Side-chain swaps in a minibinder against a YlbF family regulator

The target was a YlbF family regulator from Latilactobacillus fuchuensis.

Target sequence: MIIDDNLLAIETQLAQLFQTIRQGTVYQCYQTTKQIVADDPALQQQIADFTRLRDRYAAIADYGEAAPGFMQVQTAVLKAKRALDLQPKIQAFKQAKTDLENLWGQISITIADSISTDIQVAAGNPFFEIDRRPHQR

Starting binder sequence: MISEEIFEILLEIFEDNEKMMEIFEEALNKAVKIAKKYKNSSHGKDILKLLNVLKSMLEKIKKIKK

In silico complex, binder last:
Amino acid sequence: MIIDDNLLAIETQLAQLFQTIRQGTVYQCYQTTKQIVADDPALQQQIADFTRLRDRYAAIADYGEAAPGFMQVQTAVLKAKRALDLQPKIQAFKQAKTDLENLWGQISITIADSISTDIQVAAGNPFFEIDRRPHQR
Amino acid sequence: MISEEIFEILLEIFEDNEKMMEIFEEALNKAVKIAKKYKNSSHGKDILKLLNVLKSMLEKIKKIKK
């Protein structure tokens, strides 16, 4: 790929940003809590049991309450889900996952806004050229 | 290669989190819509090329996680 200096600078900044995220505490907490769940055999069995129930419910959901055993499968799925959600290791993992997704959402928006501003400054948009250092808040 | 470095990091970050990939793809699509308004400029064409490379990385990651 032929890259001019401006594109190379943008690509370099993106790589540095993504490396910072990978090395940051939010991502590391996600990976740590995920590994803690993965390393617990009893919890993994509980997850597998829930997954089988969820898949069974999904297979009969198109037939609704007319399906044989619909209420029993639905009740079993909800009970299994509640039991998982009460597990402290699952709670820690789900919180870390939400924190990562929120951080990533903010970063994704920032990337899109930065690219948009860069295009408009380069195109000579007077609104953006009047303030080449937008408020950094 | 910077492009290969970006791909490897994104592959790791997105691992089994489809929502993070969807979030990033949505942001890229918004950036593409803006960049298309400047597609006749040299810089707009270059930015569209970059955005298309990033979207291609997402498509490769989707195939790997299939």

All structures and binding effects described here were predicted by computation, and none was measured.

The first mutant combined L10F and F14W in helix 1 of the binder. In the starting design, which served as the current lead, Leu10 rested against target Phe18 and Trp104, and Phe14 also met Trp104. The predicted effect of the pair was to reduce binding sharply. No reliable bound arrangement emerged, so new contacts could not be assigned. Both swaps enlarged a hydrophobic side chain beside the same target tryptophan, which suggested crowding, although either could have been responsible.

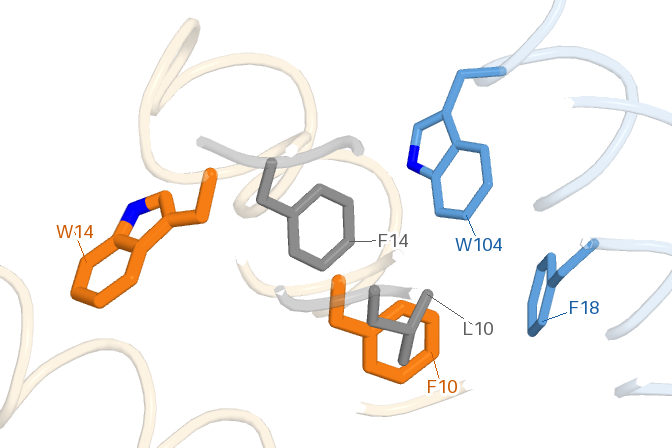
L10F and F14W beside target Phe18 and Trp104, with old side chains in gray, new ones in orange and target residues in blue. In every panel, a dashed line is a polar contact in that particular model; the text goes by what most predictions agree on, which may be fewer bonds.

The swap F24M replaced a ring in binder helix 2 that lay against target Phe18 and Trp104. Introducing it lowered predicted binding by a wide margin, and the binder could not be placed on the target with confidence. Methionine is hydrophobic but flexible, and it lacks the flat face of phenylalanine. The likely inference was that this aromatic patch needed a particular shape as well as a nonpolar partner.

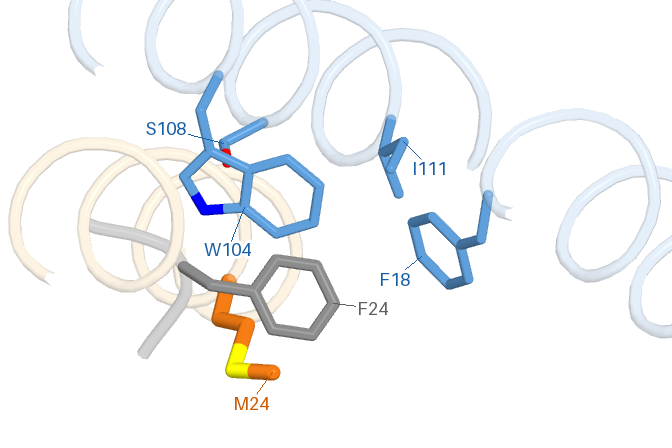
F24M overlaid on the earlier design's pose, with target Phe18, Trp104, Ser108 and Ile111.

The next mutant paired F24A with I47L. Binder Phe24 contacted target Phe18 and Trp104, while Ile47, in helix 3, leaned on target Ile119. The calculations marked this as probably a much worse binder, and its position on the target was uncertain. Removing the ring would be expected to leave a cavity, in keeping with the methionine result, but the altered branching at position 47 may also have contributed.

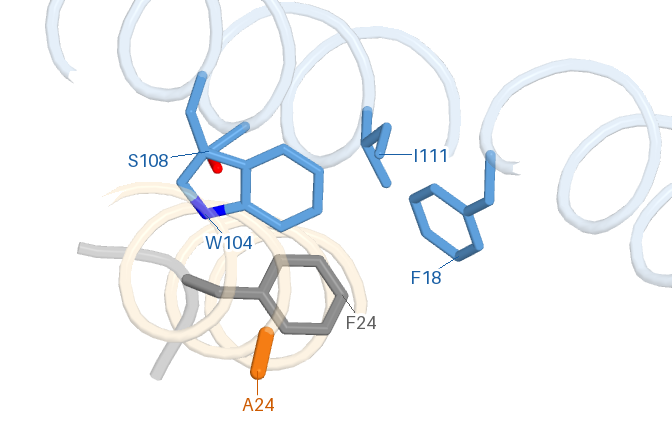
F24A superimposed on the earlier design's pose, near target Phe18, Trp104, Ser108 and Ile111.

I9R and K49Y were tested together. Binder Ile9, in helix 1, touched target Phe18, Gln19 and Arg22, whereas Lys49 in helix 3 had no consistent contact with the target. With these swaps in the binder, predicted affinity fell steeply, and no dependable complex was obtained. An arginine at position 9 would put a positive charge near target Arg22 and give up a compact nonpolar contact. That was a plausible cause, though it was not separated from K49Y.

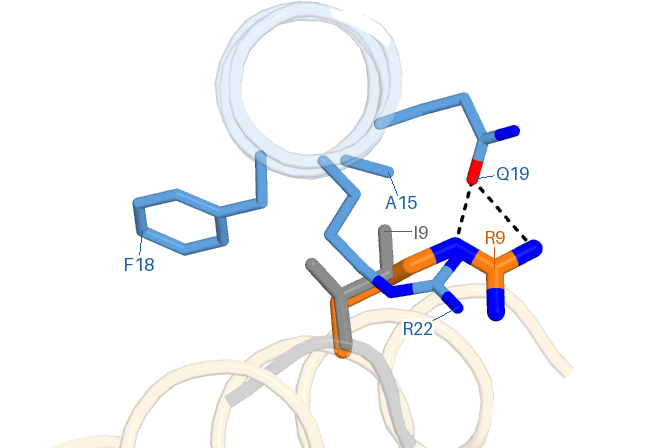
I9R with target Ala15, Phe18, Gln19 and Arg22.

N17S altered the loop between binder helices 1 and 2, where Asn17 formed a hydrogen bond to target Glu101. The computed verdict was far poorer binding. The model did not settle on a trustworthy interface. Serine can also donate a hydrogen bond, but it is shorter and may have failed to reach the glutamate. The asparagine may also have helped set the shape of the loop.

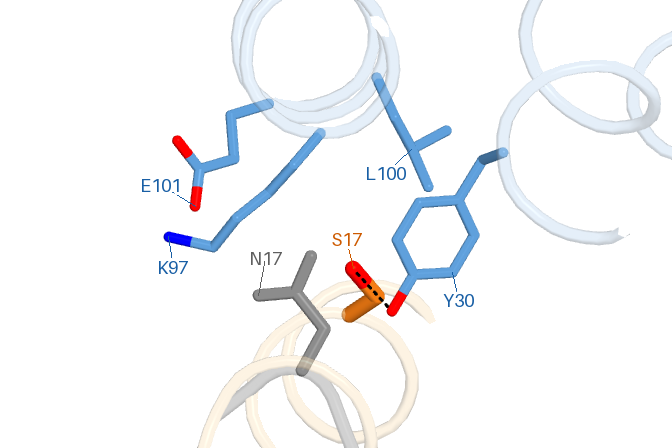
N17S with target Tyr30, Lys97, Leu100 and Glu101.

Another mutant carried K19N and F24Y, both in helix 2. Binder Lys19 lay against target Glu101 and formed a salt bridge with it, and Phe24 met target Phe18 and Trp104. For this mutant, the modelled strength of binding shrank. Asn19 stayed in contact with Glu101 and made a hydrogen bond in place of the salt bridge, while Tyr24 kept both aromatic partners. The cost could have come from the lost charge pairing or from a hydroxyl in nonpolar surroundings. The decline was smaller than in the mutants with methionine or alanine at position 24, consistent with a preference for a ring there.

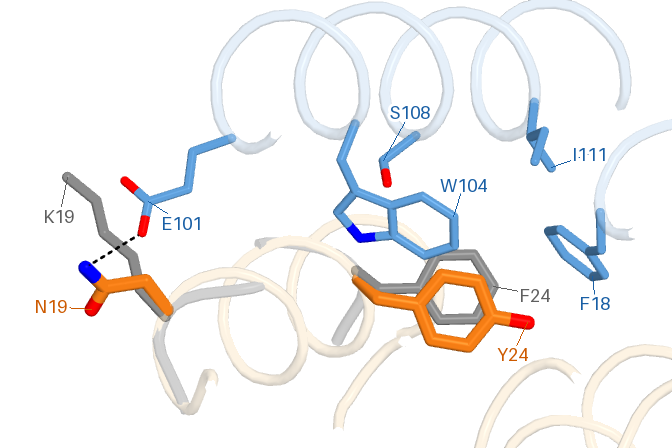
F24Y and K19N with target Phe18, Glu101, Trp104, Ser108 and Ile111.

E15M and K19I exchanged charged binder residues for hydrophobic ones. Glu15, in the loop, had made a hydrogen bond to target Gln31 and a salt bridge to Lys34, and Lys19 had paired with target Glu101. Relative to the current lead, the effect was a large reduction in predicted binding. The resulting geometry was too uncertain to interpret. Neither replacement could pair with a charge, so the loss of polar anchoring around the loop was a reasonable explanation, with the share of each swap unknown.

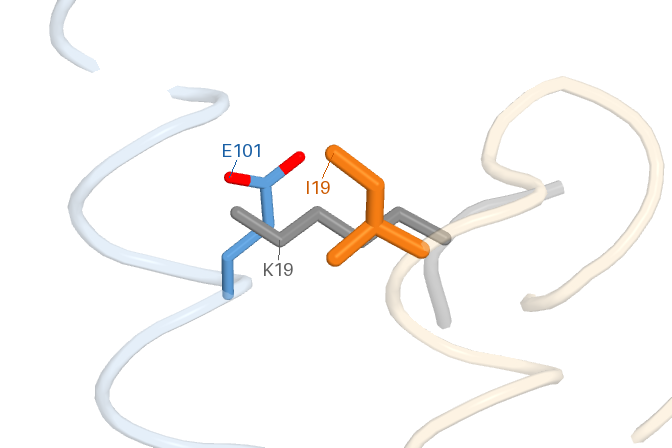
K19I beside target Glu101.

D16F and K19F placed aromatic rings in the same region, where binder Asp16 and Lys19 had formed salt bridges with target Lys34 and Glu101, respectively. Introducing them was predicted to lower binding greatly, and no credible docked structure resulted. As in the preceding mutant, nonpolar bulk appeared to be a poor substitute for complementary charges, although neither position was tested alone.

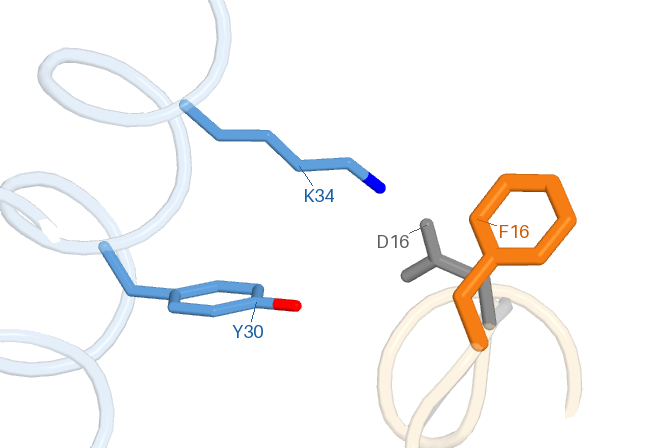
D16F with target Tyr30 and Lys34.

E12K was combined with L54P. Binder Glu12, in helix 1, lay along target Arg22, formed a salt bridge with it and shared a backbone hydrogen bond with target Tyr27. Leu54, in helix 3, only grazed target Leu14. This mutant was computed to be, in all likelihood, a far worse binder, and its contacts could not be established. The charge reversal would be expected to repel Arg22, and proline, which lacks a backbone amide hydrogen, could have disrupted helix 3. Either might have been sufficient.

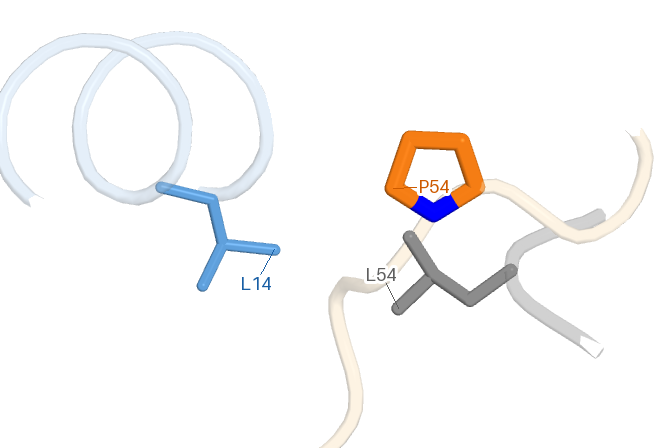
L54P overlaid on the earlier design's pose, beside target Leu14.

F14G removed the binder side chain near the end of helix 1 that rested on target Trp104. With glycine in its place, predicted affinity dropped heavily, and the binding mode was left unresolved. The swap probably both uncovered part of the tryptophan and loosened the helix, since glycine makes a backbone more flexible.

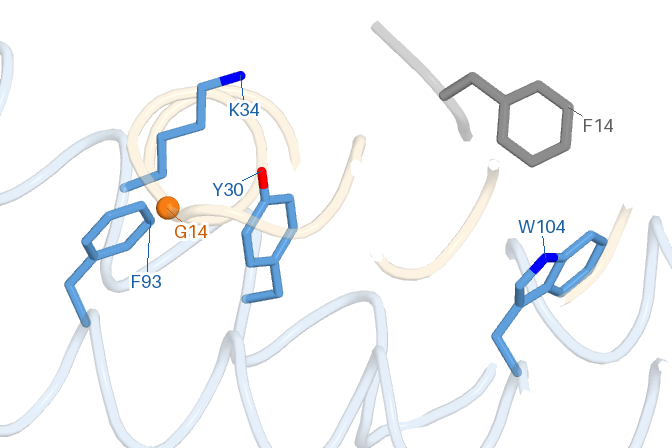
F14G superimposed on the earlier design's pose, with target Tyr30, Lys34, Phe93 and Trp104.

Y38W and H43Y changed the other end of the interface. Binder Tyr38, in helix 2, covered target Ile119, Gln120 and Ala123. His43, in helix 3, hydrogen-bonded to target Asn6 and Asp118 and also touched Ile119 and Ala122. The net prediction was much poorer binding. Trp38 retained the partners of the tyrosine, while Tyr43 stayed against Asp118, Ile119 and Ala122 but made neither hydrogen bond. Those missing bonds offered a likely partial explanation; the contacts showed no obvious fault at position 38.

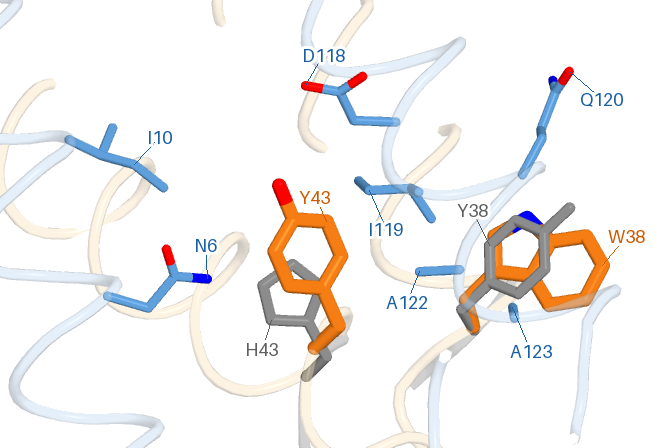
H43Y and Y38W with target Asn6, Ile10, Asp118, Ile119, Gln120, Ala122 and Ala123.

H43Y was then made alone, again replacing the histidine that bonded to target Asn6 and Asp118. The predicted strength of binding declined relative to the current lead, though less than in the double mutant. Tyr43 touched target Ile10, Asp118, Ile119 and Ala122 without hydrogen bonding, so the added nonpolar contact apparently did not repay the polar loss. The comparison also implied that Y38W carried a cost of its own, at least alongside Tyr43.

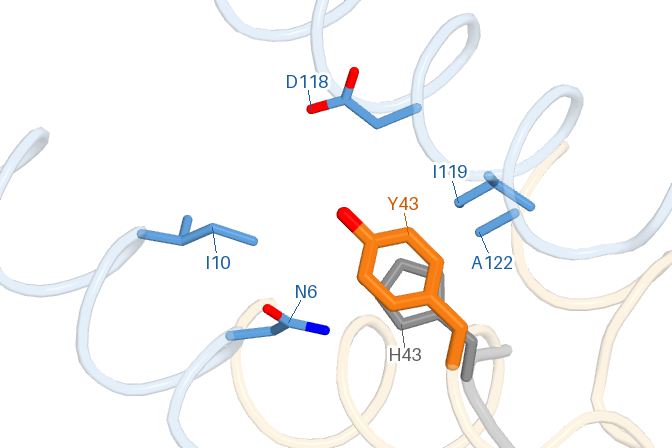
H43Y with target Asn6, Ile10, Asp118, Ile119 and Ala122.

I2R and I9L both lay in helix 1, where binder Ile2 touched target Glu11 and Ile9 touched target Phe18, Gln19 and Arg22. Their predicted effect was to improve binding, and this mutant became the current lead. Arg2 rested on target Thr12, with no salt bridge evident, and Leu9 met Ala15, Phe18 and Gln19. Nearby, binder Ile13 traded its contact with target Tyr27 for one with Phe18. Leucine, which unlike the earlier arginine kept position 9 nonpolar, may have let the helix fit better around Phe18, but the gain could not be assigned to either swap.

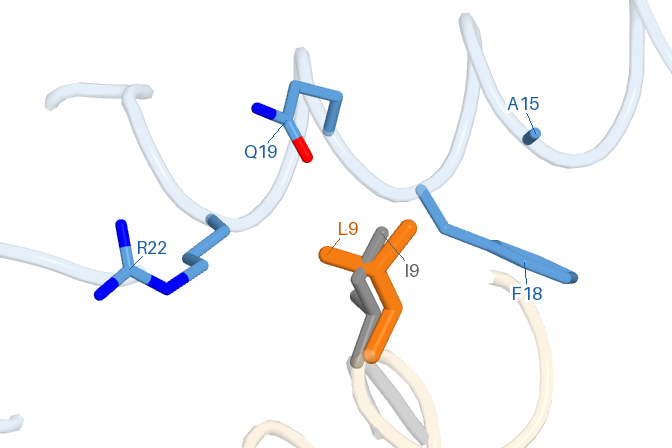
I9L with target Ala15, Phe18, Gln19 and Arg22.

On that background, I23L and I34V were made in helix 2. Binder Ile23 had contacted target Trp104, and Ile34 had contacted target Ser116. Introducing the pair raised predicted binding, and both swaps were carried forward. Leu23 reached target Gly105 as well as Trp104, and Val34 kept the Ser116 contact. Leucine may have fitted the shallow surface over the glycine better, although its contribution was not isolated. The salt bridge between binder Lys19 and target Glu101 disappeared, which suggested that it was dispensable in this setting.

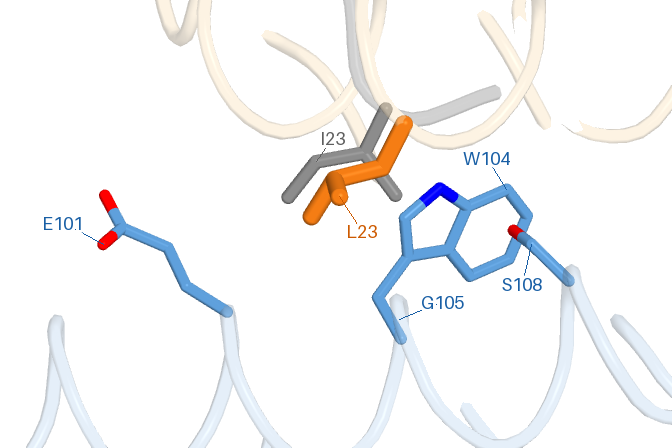
I23L with target Glu101, Trp104, Gly105 and Ser108.

G44A added a methyl group in binder helix 3, where Gly44 had made no lasting contact with the target. The prediction identified it as probably a better binder, and it became the current lead. Ala44 only brushed target Ile119, but binder Val34 now also reached that residue. Alanine favors a helix more than glycine does, so a steadier helix 3 and closer packing around Ile119 were plausible reasons.

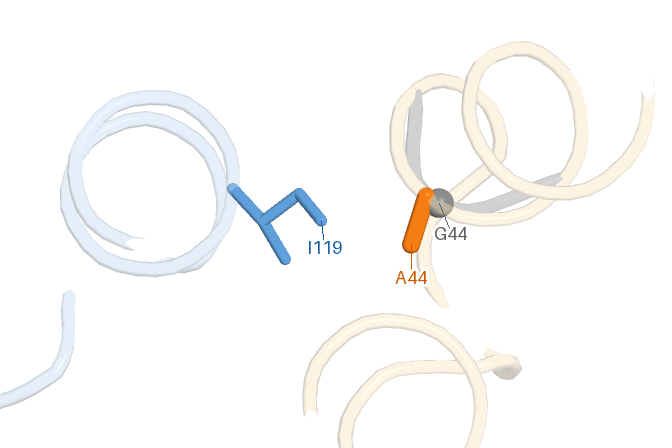
G44A beside target Ile119.

R2V was paired with D46I. In the current lead, binder Arg2 touched target Glu11 and Thr12, and Asp46 in helix 3 sat near the like charge of target Asp4. With these swaps in place, predicted affinity held about level, and neither was kept. Val2 contacted target Leu8 and Glu11, while Ile46 contacted target Ile3 and Leu7. The contacts did not explain why removing a likely repulsion and adding nonpolar packing brought no gain; the swaps may have offset each other, or both may have mattered little.

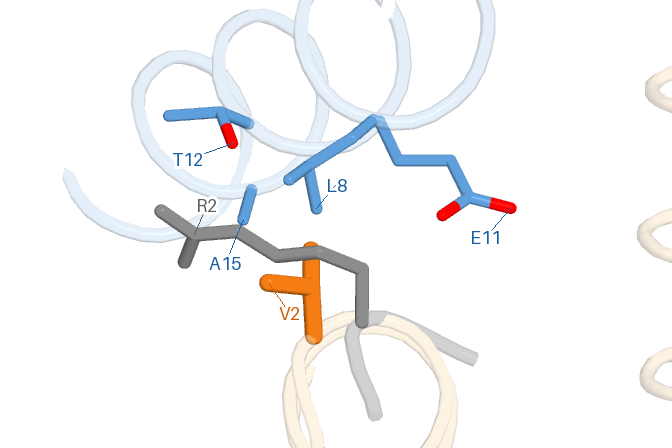
R2V with target Leu8, Glu11, Thr12 and Ala15.

The best design overall carried I2R, I9L, I23L, I34V and G44A. It was predicted to bind far better than the starting design, and its interface was modelled with confidence.

Final binder sequence: MRSEEIFELLLEIFEDNEKMMELFEEALNKAVKVAKKYKNSSHAKDILKLLNVLKSMLEKIKKIKK

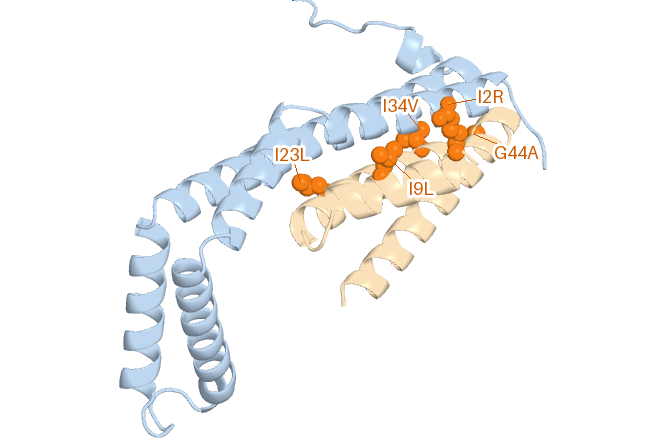
The whole final complex, with the target in pale blue, the binder in pale orange and side chains that differ from the start as orange spheres.

Taken together, the predictions favored a closely fitted hydrophobic surface over target Phe18 and Trp104, supplied by binder Ile6, Leu9, Leu10, Ile13, Phe14, Met20, Leu23 and Phe24. Single swaps supported keeping the phenylalanines at positions 14 and 24, while the leucines at 9 and 23 each arrived as part of a favorable pair. A second patch, around target Ile119, was served by binder Val34, Tyr38 and Ile47, with alanine preferred to glycine at position 44.

Around these patches, the predictions favored matched polar groups, most directly binder Asn17 for target Glu101 and binder His43 for target Asp118. The final design also kept acidic Glu12 and Glu15 opposite target Arg22 and Lys34, although the evidence for them came from double mutants. The predictions disfavored mutants that removed the rings or added bulk beside target Trp104, placed positive charge near target Arg22, made the loop region hydrophobic, enlarged the rings at binder positions 38 and 43, or put glycine or proline into a helix. The modelled gains came mostly with small changes in aliphatic shape that left the aromatic core intact.